The target is Dual specificity protein phosphatase 23.

Target sequence: MASAMPANFSWVVPDRLAGLAMPRLPAHYRFMYEQGIRHLVSLTERSPPYHDTCPGIQVHRVRIADFCPPAPEQIQHFLQIVEDANTKGEAVAVHCMLGYGRTGTMLACYLVKTQKITGVDAIHEIRRLRPGAI

Starting minibinder: QRASFYLGPNPTPEEVRRRIELLREALRRGRPRLTAEELDEVAKEAGIMLYIFPDAEPDSDLGPGFYEMELPAGELFSVEDVISALEAVLKELQ

Predicted structure:
């Protein structure tokens, strides 16, 4: 069974943290599993389709209303998911519908907290790595 | 089965008509019954991001440029269902 890269997929931290548009097919989950991803953080109201075809990836529901920033509690929860996974040698992916808005914002928050940079610098870095984000 | 599709943030009638023509051409050249993966590829080539939700409930997580449709139960699909959905969008835009 073939794998396929999900739309808007890219690493923000190589082999540790990636962003993407919502996965649409079982092949997208196979790709993520092959990349070492064991955790998918879903920011959308509706669950990503076909996630149950790959039980080796744990889905974490951190639902953010469209056009809203993540709450501080949601940011902290996301940071903990990534830290716990990376400590075990596992990677994390995070998605919204298109992978640009909510996903880009959460990834920027991660960089601010972990790299101790300004929000402006984090946004510039995310936009460099993920053209069209935020 | 529920499905959502994305046409871009501000689709025009001309853009929707062009997508319909691309889908009709694909229907003429391809198989009548497609897997989800095959249908996704046809839709993507016509500039449509298609989300099929086998077990999802209806929700309100739609934004500008997203539309909903219903697909038959089962594992095989027809491009004609996507064409019909776009024709409905076209009627709403006019």
């Amino acid at each position: 069974m073939a794998s396929a890269m999900p739309a808007n997929f890219s690493w923000v931290v190589p082999d540790r943290l990636a962003g993407l548009a919502m996965p649409r097919l079982p092949a997208h989950y196979r790709f993520m599993y092959e990349q070492g991803i064991r955790h998918l953080v879903s920011l959308t109201e509706r669950s990503p389709p076909y996630h149950d075809t790959c039980p080796g990836i744990q889905v974490h529901r951190v639902r953010i209303a469209d056009f809203c920033p993540p709450a501080p509690e949601q940011i902290q929860h996301f940071l903990q998911i990534v830290e716990d996974a990376n400590t075990k040698g596992e990677a994390v992916a995070v998605h919204c519908m298109l992978g640009y808005g909510r996903t880009g914002t959460m990834l920027a928050c991660y960089l601010v907290k972990t790299q101790k940079i300004t929000g402006v610098d984090a946004i510039h870095e995310i936009r460099r790595l993920r053209p069209g984000a935020i | 089965q529920r499905a959502s599709f994305y046409l871009g943030p501000n689709p025009t009638p001309e853009e929707v008509r062009r997508r319909i023509e691309l889908l009709r051409e694909a229907l003429r050249r391809g198989r009548p019954r497609l897997t989800a993966e095959e249908l996704d590829e046809v839709a993507k080539e016509a500039g449509i991001m298609l989300y099929i939700f086998p077990d999802a409930e209806p929700d309100s997580d739609l934004g500008p440029g997203f539309y909903e449709m219903e697909l038959p139960a089962g594992e095989l699909f027809s491009v004609e269902d996507v064409i019909s959905a776009l024709e409905a969008v076209l009627k709403e835009l006019q």

All structures and binding effects described here were predicted by computer, and none was measured.

## Variant 1: F53Q

F53Q made the modelled interaction much weaker. The binder's Phe53, on the second strand, had packed against target Met22, Arg46 and Pro49. Glutamine hydrogen-bonded to the backbone of target Ser47 but lost Met22, and a flexible polar side chain probably replaced the broad aromatic surface poorly.

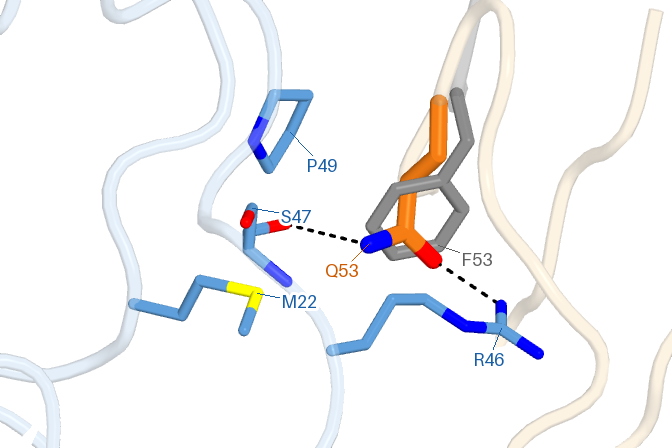
F53Q beside Met22, Arg46, Ser47 and Pro49, with the old side chain gray, the new one orange and target residues blue. Only one of the repeated predictions is pictured each time, with dashes for its possible hydrogen bonds; a bond that most other predictions lack is treated as absent in the text.

## Variant 2: K44S

With K44S, predicted affinity was higher, and this became the best design so far. Lys44, in the binder's second helix, had held a positive charge close to target Arg24. The small, neutral serine hydrogen-bonded to that arginine instead, which plausibly explained the gain.

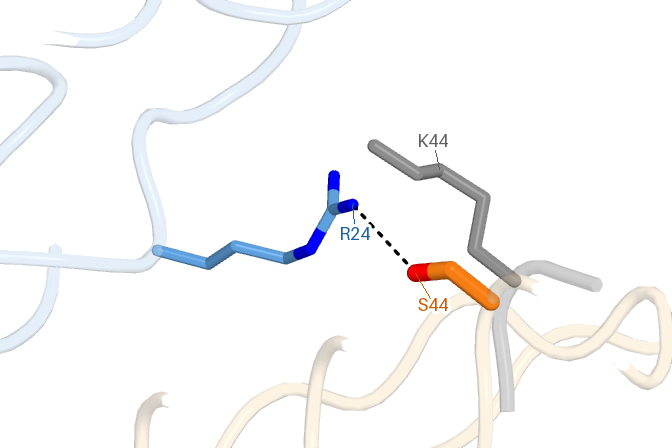
K44S and target Arg24.

## Variant 3: S44D

S44D badly underperformed the best design so far in silico. Although opposite in charge to target Arg24, aspartate made no lasting contact, and binder Tyr51 stopped packing against target Met97. The position seemed to prefer a neutral side chain to either charge, so Ser44 stayed.

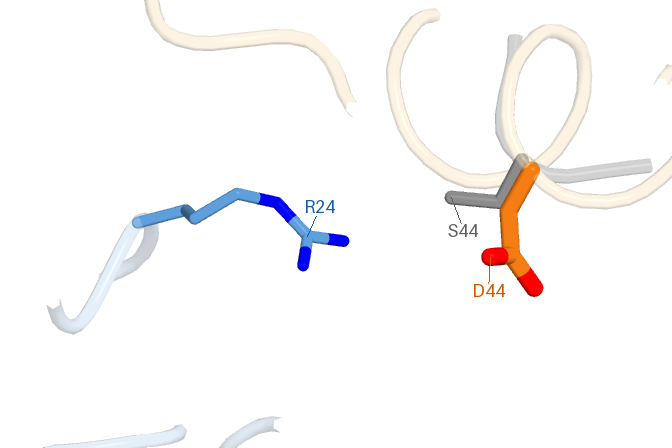
S44D and target Arg24.

## Variant 4: R31E

R31E left predicted affinity essentially unchanged and was set aside. Neither side chain at this binder loop position engaged the target. Contacts elsewhere, including the hydrogen bond from binder Ser4 to target Arg46, disappeared without evident cost.

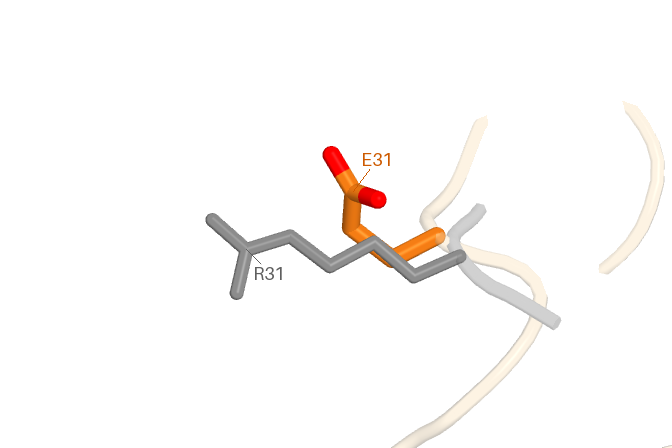
R31E, with no target residue near enough to draw.

## Variant 5: E15Q

E15Q was expected neither to help nor to hurt, and was not kept. This position in the binder's first helix made no stable target contact with or without its charge.

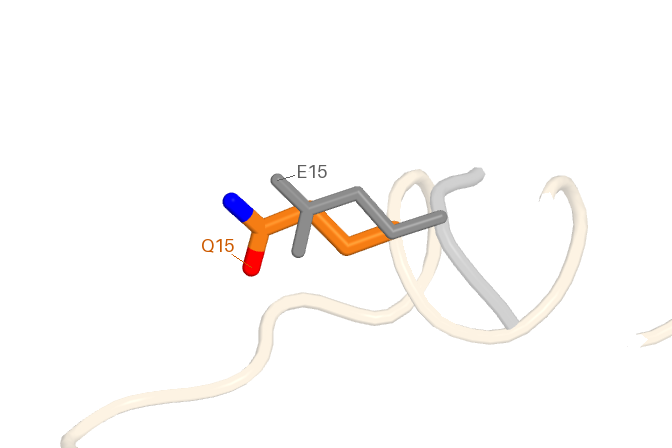
E15Q, with no target residue in range.

## Variant 6: F66V

The F66V variant was expected to be a weaker binder. Phe66, on the binder's third strand, had rested against target Met97 and Leu98. Valine, though also hydrophobic, was apparently too short to reach them.

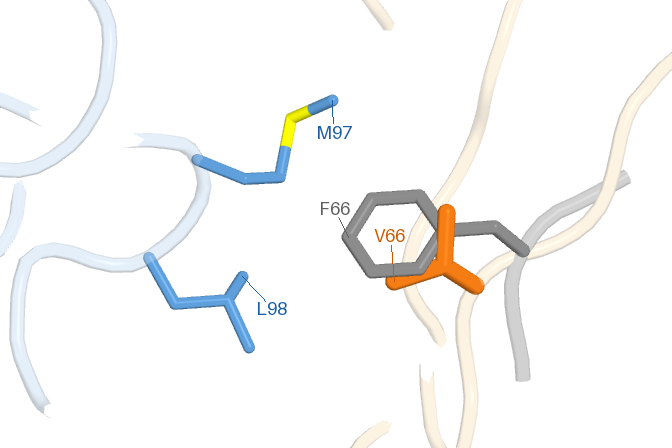
F66V with target Met97 and Leu98.

## Variant 7: L50Q and E68A

Together, L50Q and E68A lowered predicted affinity sharply, and the binder could no longer be placed reliably. Leu50, on its second strand, had only grazed target Arg24, while Glu68, on the third, had formed a salt bridge with target Arg46. Alanine could not supply that bridge, but this variant did not separate the two mutations.

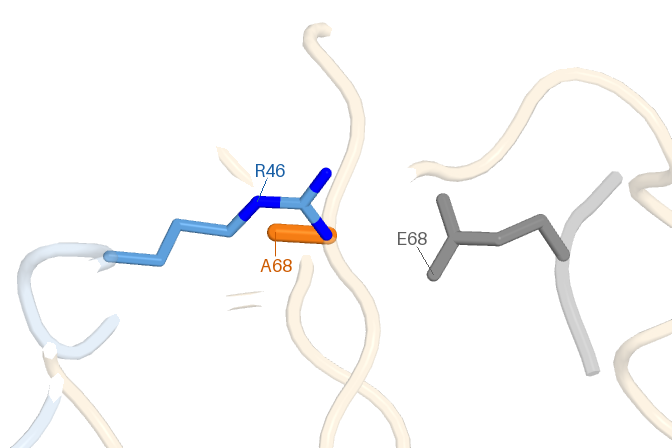
E68A and target Arg46, with the variant superimposed on the earlier design's pose.

## Variant 8: E57A and A88E

The combination of E57A and A88E was expected to hurt. The binder's loop residue Glu57 had hydrogen-bonded to target Arg46 and Ser47, whereas alanine only packed against Arg46. Position 88, in the third helix, engaged the target in neither form. The lost hydrogen bonds were a likely cause, though neither mutation was tested alone.

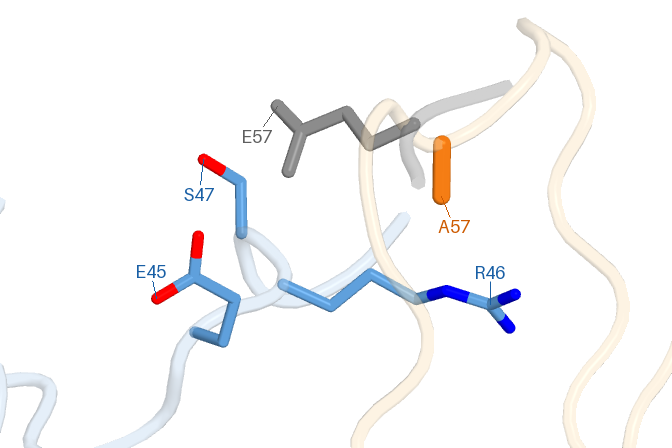
E57A with target Glu45, Arg46 and Ser47.

## Variant 9: A36I and E45A

A36I with E45A strengthened the modelled interaction, and both were carried forward. In the binder's second helix, Ala36 had scarcely reached target Leu25 and Tyr50, and the larger isoleucine packed against both. Binder position 45 made no lasting contact before or after. Added hydrophobic packing was a plausible explanation, but the gain belonged to the pair.

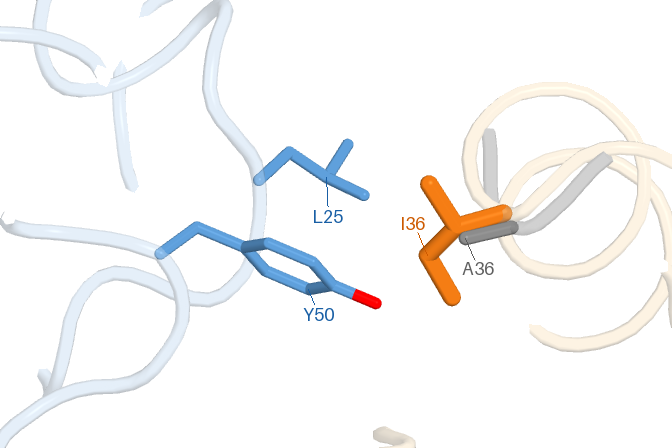
A36I with target Leu25 and Tyr50.

## Variant 10: Y51R

Predicted affinity fell steeply with Y51R, and no dependable pose emerged. Tyr51, on the binder's second strand, had packed against target Met22, Arg24 and Met97 and hydrogen-bonded to the Met97 backbone. Arginine removed the ring and brought a positive charge to a site beside Arg24, both probably unfavorable.

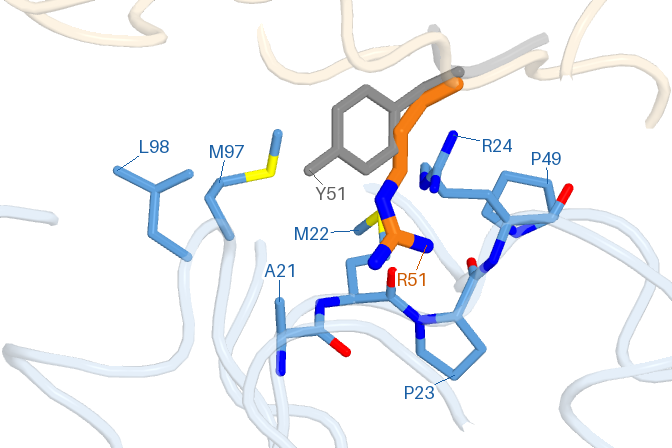
Y51R, overlaid on the earlier design's pose, among target residues including Met22, Arg24 and Met97.

## Variant 11: R31E and F53W

The variant carrying R31E and F53W outperformed the best design so far in silico and replaced it. Binder Glu31 again made no stable contact, while Trp53 packed against target Met22, Arg46 and Pro49, as phenylalanine had. Nearby, binder Glu57 gained packing on target Ser47, and Ser60 a backbone hydrogen bond to Arg46. Since R31E alone had been neutral in an earlier design, the larger ring was the likelier source of the gain.

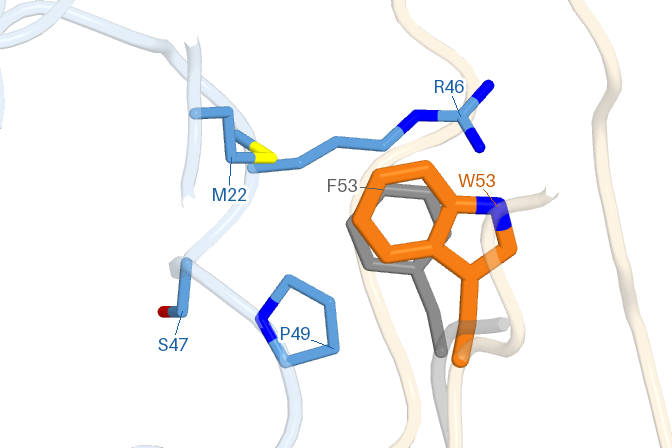
F53W with target Met22, Arg46, Ser47 and Pro49.

## Variant 12: L62F

L62F was expected to give a far weaker binder. Leu62, in a binder loop, had packed against target Arg46 and Met97, but phenylalanine kept only Met97. Binder Glu57 and Ser60 also lost hydrogen bonds to target Ser47 and Arg46, suggesting that the bulkier ring disturbed the loop's fit.

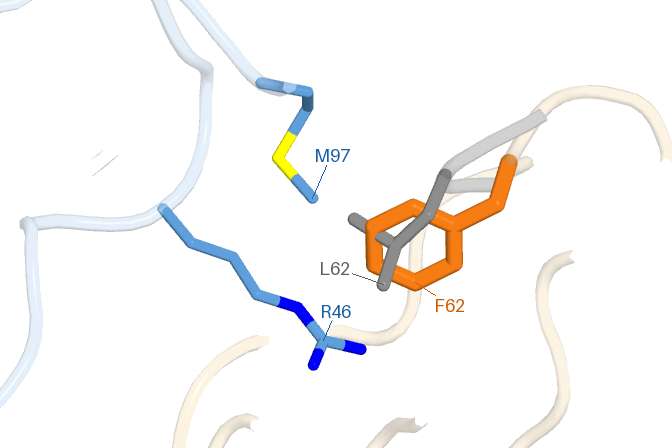
L62F with target Arg46 and Met97.

## Variant 13: D40M

After D40M, the modelled interaction was about as strong as before, and the mutation was not adopted. Asp40, in the binder's second helix, had formed a salt bridge with target Arg24 and packed against Leu25. Methionine packed against both, perhaps offsetting the lost bridge, while binder Ile36 lost its packing.

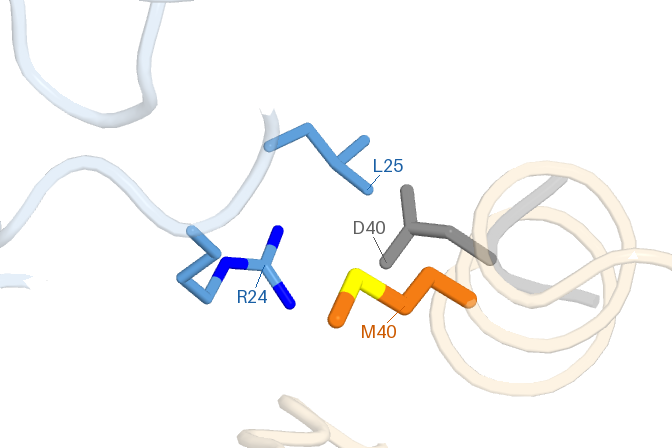
D40M with target Arg24 and Leu25.

## Variant 14: S4A

S4A made no appreciable difference to predicted affinity, so serine remained. Alanine on the binder's first strand gave up the hydrogen bond to target Arg46, which appeared dispensable. Binder Trp53 also traded its packing on target Met22 for a hydrogen bond to the Ser47 backbone.

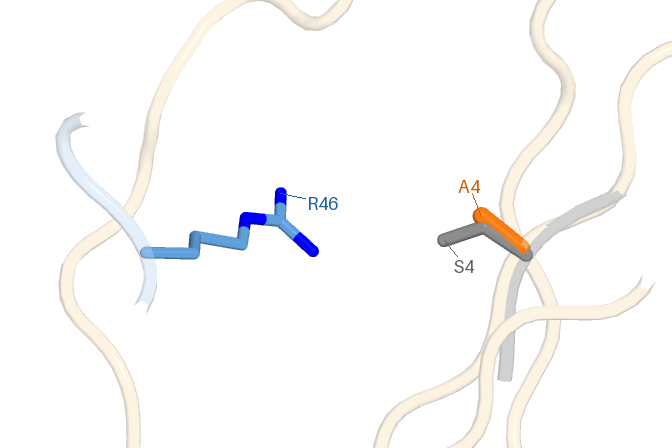
S4A and target Arg46.

## Variant 15: I36A and E68M

I36A combined with E68M underperformed by a wide margin in silico. Alanine gave up most of binder Ile36's packing on target Leu25 and Tyr50, and methionine only brushed target Arg46, where Glu68 had formed a salt bridge. Either loss, or both, could have been responsible.

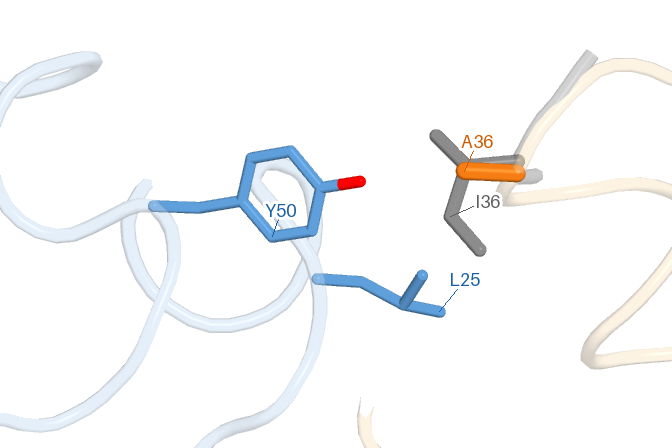
I36A with target Leu25 and Tyr50.

## Variant 16: L50Q

On its own, L50Q made the modelled interaction much weaker. The backbone hydrogen bond from binder Leu50 to target Arg24 was lost, and the binder shifted on the target. Glutamine has the same backbone, so leucine's hydrophobic side chain may have helped position the strand. This mutation could also have accounted for much of the loss in variant 7.

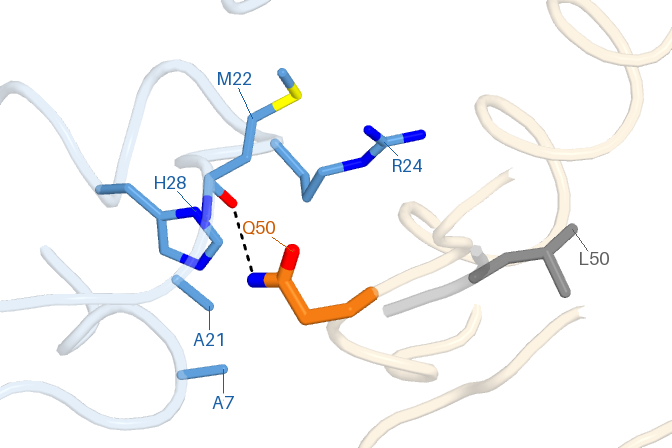
L50Q with target residues including Met22 and Arg24, the old binder laid onto the new pose.

## The overall best design

Variant 11 was the best overall, with R31E, A36I, K44S, E45A and F53W. Its predicted affinity was far higher than the starting design's, and its interface was modelled with confidence.

Final sequence: QRASFYLGPNPTPEEVRRRIELLREALRRGEPRLTIEELDEVASAAGIMLYIWPDAEPDSDLGPGFYEMELPAGELFSVEDVISALEAVLKELQ

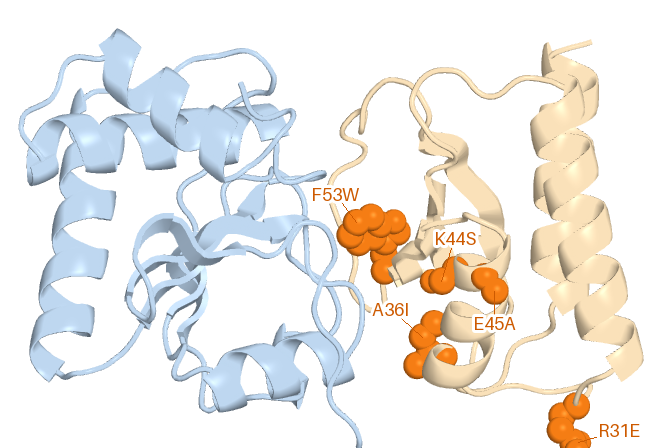
The final complex, with the target pale blue, the binder pale orange and side chains that differ from the start as orange spheres.

## What the target wants from a binder

The predictions favored aromatic side chains along the binder's strands: Tyr51 against target Met22, Arg24 and Met97, Trp53 against Met22, Arg46 and Pro49, and Phe66 against Met97 and Leu98. They also favored leucine at binder positions 50 and 62, and neutral serine at 44, although its hydrogen bond to target Arg24 did not persist in the final model.

Support for hydrophobic Ile36 against target Leu25 and Tyr50, and for acidic Glu57 and Glu68 near target Arg46, came only from paired mutations. Binder positions 4, 15, 31 and 40 tolerated the substitutions tried.

The changes to avoid, according to the predictions, were glutamine at binder position 50 or 53, arginine at 51, a charge at 44 (especially aspartate), a bulky ring at 62 and a short side chain at 66.